The target is the protein translocase subunit SecB from Halanaerobium: MKNDITSNFYFDNYIIKKIDLDFNQNFESKDPVNLEFDLDINTSIDQQEHTGWTRLDILIWDEAEKNNYPFTLSMQILGFFSADEDMKADDFLTMCKYNGASILFPFLRSAVADVTKSANITPLTLPLINVKKFIDDKSQ

The starting binder is a nanobody, numbered sequentially along its chain: QVQLVESGGALVQPGGSLRLSCAASGFTLRLFPVRWYRQAPGKEREWVAGMRAGSDTTSYEDSVKGRFTISRDDARNTVYLQMNSLKPEDTAVYYCNVFDPDNYWGQGTQVTVSS

All structures here are computed, as is every verdict on whether binding rises, falls or holds; nothing is measured.

Q: What do P33W in CDR1 and G50Y in CDR2 do to binding?

A: Predicted binding becomes much weaker, so the starting nanobody remains the working design. Its P33 rests against target F80, while its G50 grazes target E49. The variant cannot be placed reliably, perhaps because large aromatic rings do not fit these small sites.

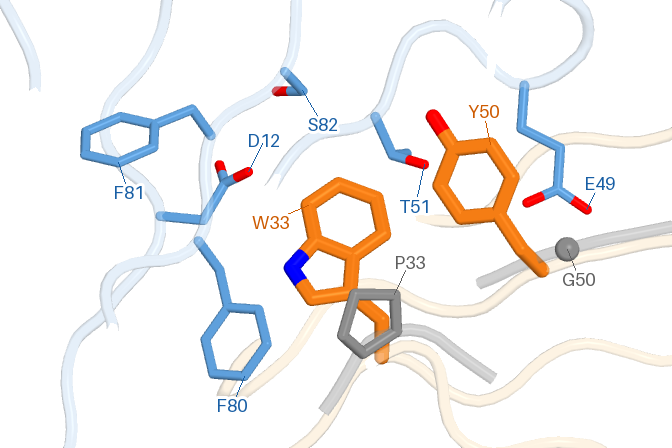
P33W and G50Y near target E49, T51 and F80, with old side chains gray, new ones orange and target residues blue. Each close-up shows one of several predicted models, with close polar atoms joined by dashes; the discussion ignores those that don't recur across predictions.

Q: Is the variant with F32Y in CDR1 and S59R in CDR2 a stronger binder than the working design?

A: Yes, it is predicted to be stronger, and it becomes the working design. Y32 keeps the old ring's contacts with target I15 and F80. Where serine only brushed target E49, the longer R59 lies along it and hydrogen-bonds to its backbone and to target H50. That reach plausibly helps, though neither swap is tried alone.

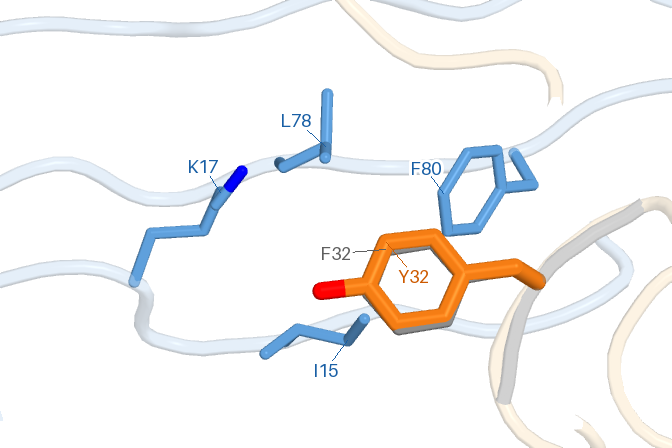
F32Y beside target I15, K17, L78 and F80.

Q: How do L31N in CDR1, G54A in CDR2 and F99L in CDR3 look for binding?

A: Promising: modelled binding improves, and all three are carried forward. N31 retains leucine's backbone hydrogen bond to target N13 and its contact with target I15, while A54 adds a contact with that same N13. Phenylalanine 99 spans target S44 to D46 and T51 to W53, but leucine touches only G52 and W53. The binder's R59 now bonds to the backbone of target H50. The contacts do not single out a cause.

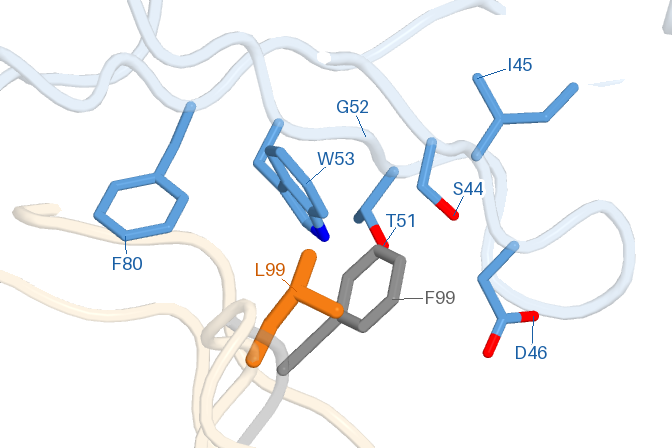
F99L beside target D46, T51, G52 and W53.

Q: Do the CDR1 swaps N31I and Y32T make a better or a worse binder?

A: A far worse one, by prediction, and both are dropped. I31 preserves the contacts with target N13 and I15. T32 still meets target F80 but loses I15, suggesting that an aromatic ring is useful for spanning these hydrophobic side chains.

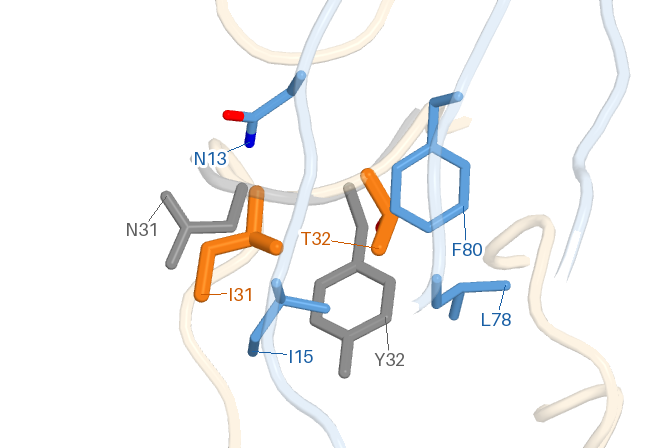
N31I and Y32T near target N13, I15 and F80.

Q: P101L with D102P in CDR3: good idea or bad idea for binding?

A: Bad idea; predicted binding drops sharply, and the working design stands. The binder's P101 nestles against target W53 and L78, and its D102 forms a salt bridge with target K17. No dependable complex emerges for the variant. The swaps remove that negative charge, and moving the proline may also reshape the loop.

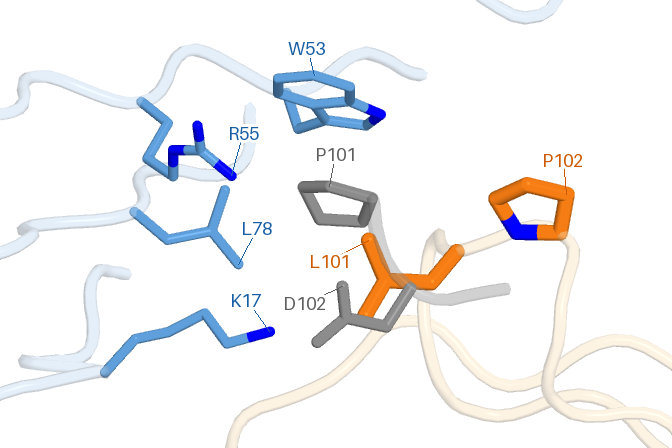
P101L and D102P, overlaid on the earlier design's pose, near target K17, W53 and L78.

Q: What consequence do R52L and R59T in CDR2, with D102R in CDR3, have for binding?

A: Computed binding becomes far weaker, and none is kept. In the working design, R52 touches target D12 and hydrogen-bonds to S82, and R59 bonds to the target backbone at E49, H50 and A83. The variant's placement is uncertain, but it gives up both arginines and could set a repelling charge opposite target K17.

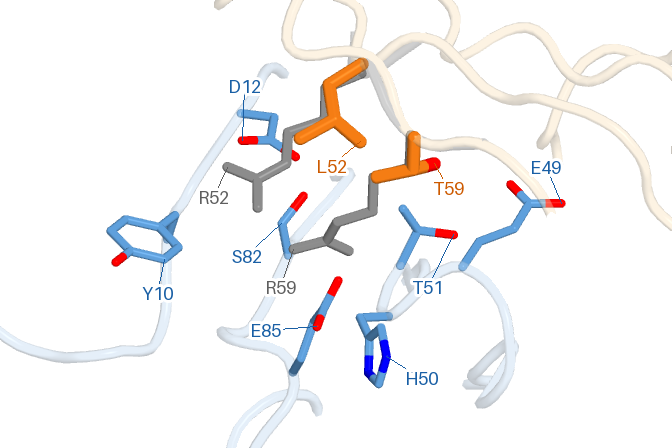
R52L and R59T, overlaid on the earlier design's pose, near target D12, E49, H50 and S82.

Q: Does the CDR1 variant N31D, R35K bind more strongly than the working design?

A: No, it is predicted to be weaker and is set aside. D31 keeps the contacts with target N13 and I15. K35 retains arginine's salt bridge to target E49 and adds another to D46, so the contacts do not explain the decline.

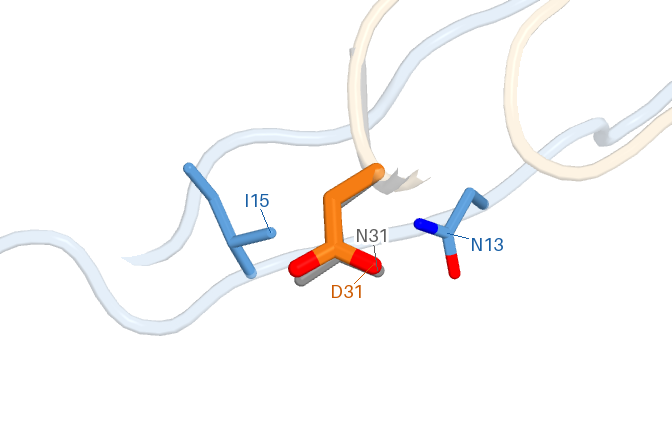
N31D beside target N13 and I15.

Q: How does binding look with L99W, D100Y and P101G in CDR3?

A: Poor; modelled binding deteriorates greatly, so the working design is unchanged. Its L99 and P101 both lean on target W53, and its D100 pairs with target K17. The variant finds no trustworthy position. Added bulk, lost charge and a floppier loop could each contribute.

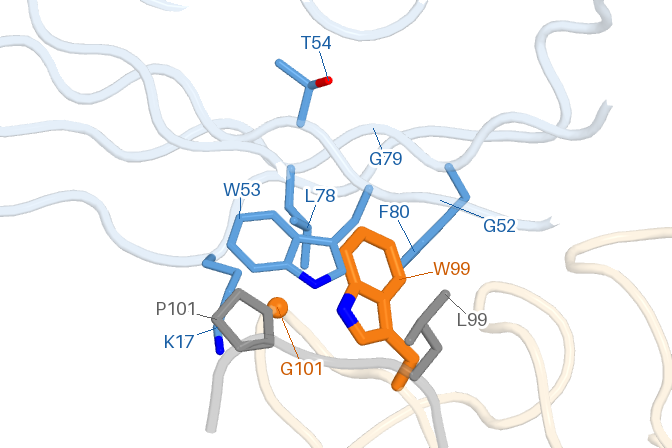
L99W and P101G, overlaid on the earlier design's pose, near target G52, W53 and L78.

Q: Is the binder better or worse with P33Y and R35S in CDR1?

A: Much worse, as predicted, and both swaps are discarded. Y33 touches target T51 instead of F80, and S35 offers target E49 a hydrogen bond in place of a salt bridge. The binder's R52 and R59 also lose close contact with target S82 and H50, respectively, hinting that the disturbance spreads to CDR2.

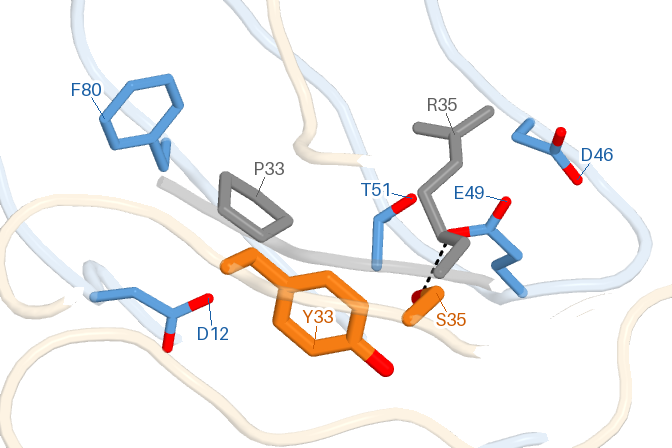
P33Y and R35S near target E49, T51 and F80.

Q: Are Y32W and P33R in CDR1 a good idea for binding?

A: No, expected affinity falls steeply, and neither is retained. The binder's Y32 and P33 together cover target F80, with Y32 also reaching I15. With no reliable model of the variant bound, crowding is only an inference, but every variant that enlarges position 33 has fared badly.

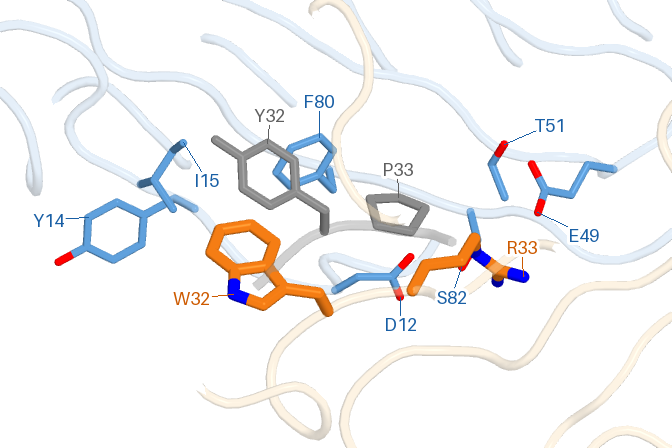
Y32W and P33R near target I15, T51 and F80.

Q: What happens to binding with L99I and P101S in CDR3?

A: It is predicted to weaken greatly, so the working design stays. Leucine sits against target G52 and W53, whereas I99 only skims W53 and F80. S101 keeps target W53 and hydrogen-bonds to R55 but loses L78, and the binder's N31 slips off target I15. The new polar bond apparently cannot offset a looser hydrophobic fit.

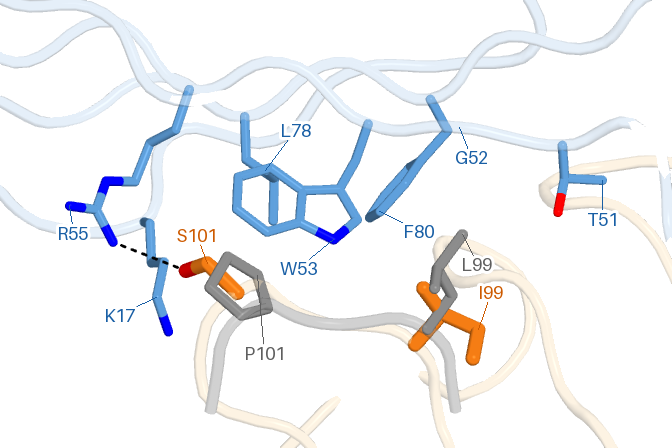
L99I and P101S near target W53, R55, L78 and F80.

Q: Is the variant with V34T in CDR1 and L99M in CDR3 stronger than the working design?

A: Yes, computed binding is stronger, and this becomes the working design. Neither valine nor threonine at 34 makes steady contact with the target. Flexible M99 keeps target G52 and W53 and extends to T51 and F80, although the binder's R59 loses its bond to the target H50 backbone. A fuller fit at 99 is the likelier cause, but T34 could act indirectly.

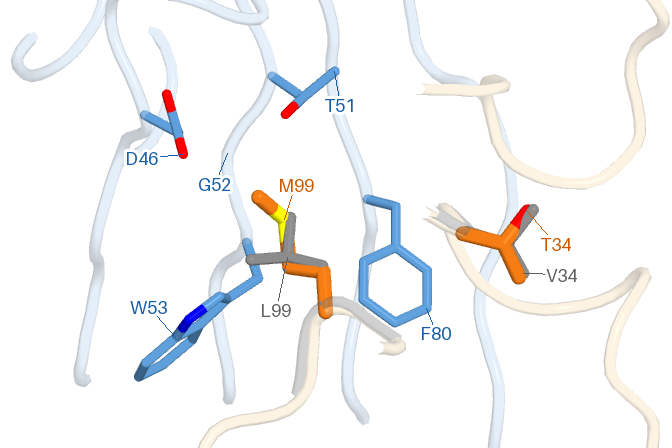
V34T and L99M, with target T51, G52, W53 and F80.

Q: How do R59S in CDR2 and M99F in CDR3, both returns to starting residues, look for binding?

A: Unfavorable: predicted binding declines, and neither is adopted. S59 barely reaches target E49, forfeiting arginine's bonds to the E49 and A83 backbone. F99 regains target S44 to D46 but leaves F80. Touching a wider area evidently does not guarantee a better outcome.

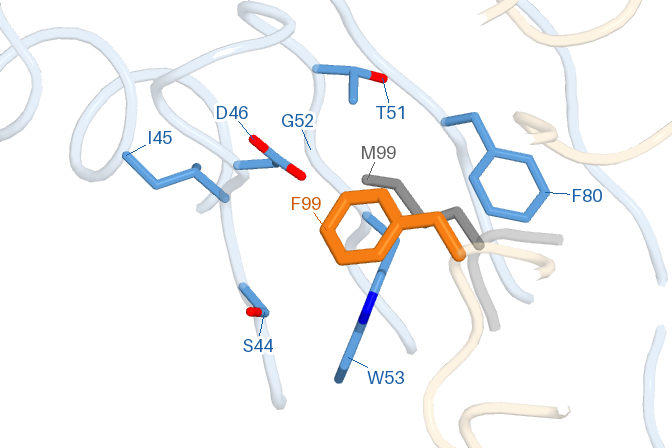
M99F beside target D46, T51, W53 and F80.

Q: Do A53P in CDR2 and P101D in CDR3 yield a better or a worse binder?

A: A worse one in the prediction, so the working design holds. P53 adds target D12 and N13 to alanine's contact with F80. D101 forms salt bridges with target K17 and R55 but abandons L78. Meanwhile, the binder's N31 and A54 lose target I15 and N13, respectively, and its W47 no longer hydrogen-bonds to target E49. These losses may outweigh the new charge pairs.

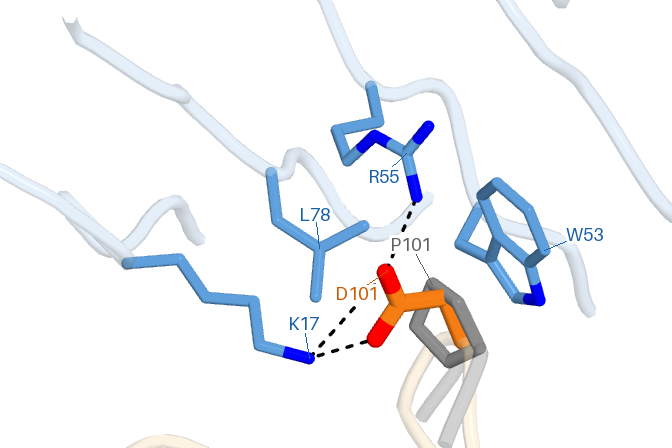
P101D beside target K17, W53, R55 and L78.

Q: R59G in CDR2 with D100N in CDR3: good or bad for binding?

A: Bad; modelled affinity drops, and both are left out. G59 loses arginine's hold on target E49, H50 and A83. Neutral N100 merely grazes target K17 and W53, where aspartate makes a salt bridge to K17. Either loss could account for the result.

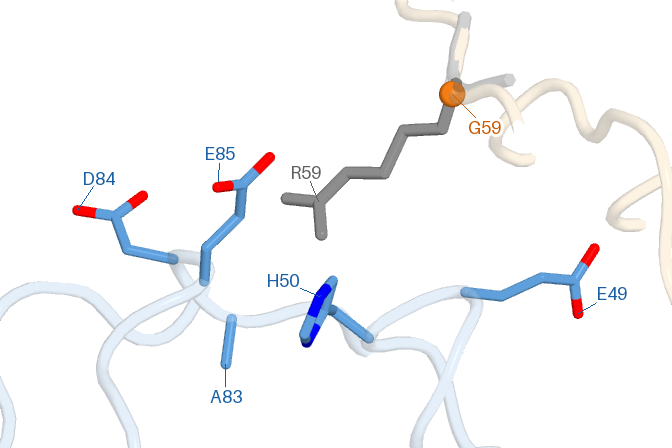
R59G near target E49, H50 and A83.

The best design overall carries L31N, F32Y, V34T, G54A, S59R and F99M. It is predicted to bind far better than the starting nanobody, with a confidently modelled interface: QVQLVESGGALVQPGGSLRLSCAASGFTLRNYPTRWYRQAPGKEREWVAGMRAASDTTRYEDSVKGRFTISRDDARNTVYLQMNSLKPEDTAVYYCNVMDPDNYWGQGTQVTVSS

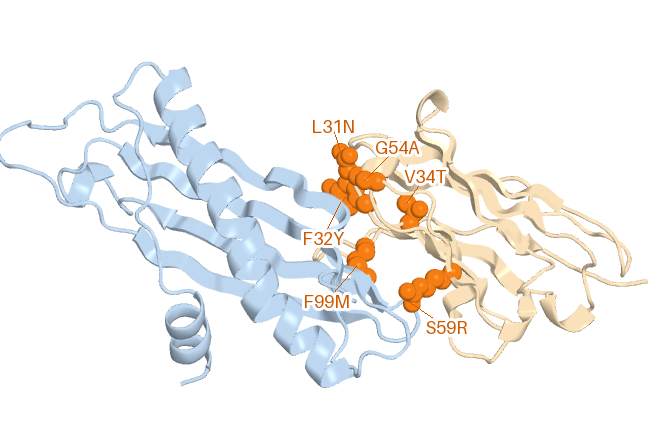
The final complex, with the target pale blue, the binder pale orange and side chains that differ from the start as orange spheres.

The predictions favor a close fit over the target's hydrophobic strand residues I15, W53, L78 and F80. On the binder, that means tyrosine at 32, methionine at 99 and compact prolines at 33 and 101, with N31, A53 and A54 touching the target around N13 and F80.

They also favor matched polar partners: binder D100 and D102 for target K17, R35 for target D46 and E49, and framework W47 against target Q48 and E49. Long arginines at 52 and 59 reach target S82 and the E49 and A83 backbone.

Variants predicted to bind worse enlarge position 33, replace P101, remove the ring at 32, or give up these arginines or aspartates, even when they gain salt bridges. Since swaps always come in groups, these preferences are inferences from combinations.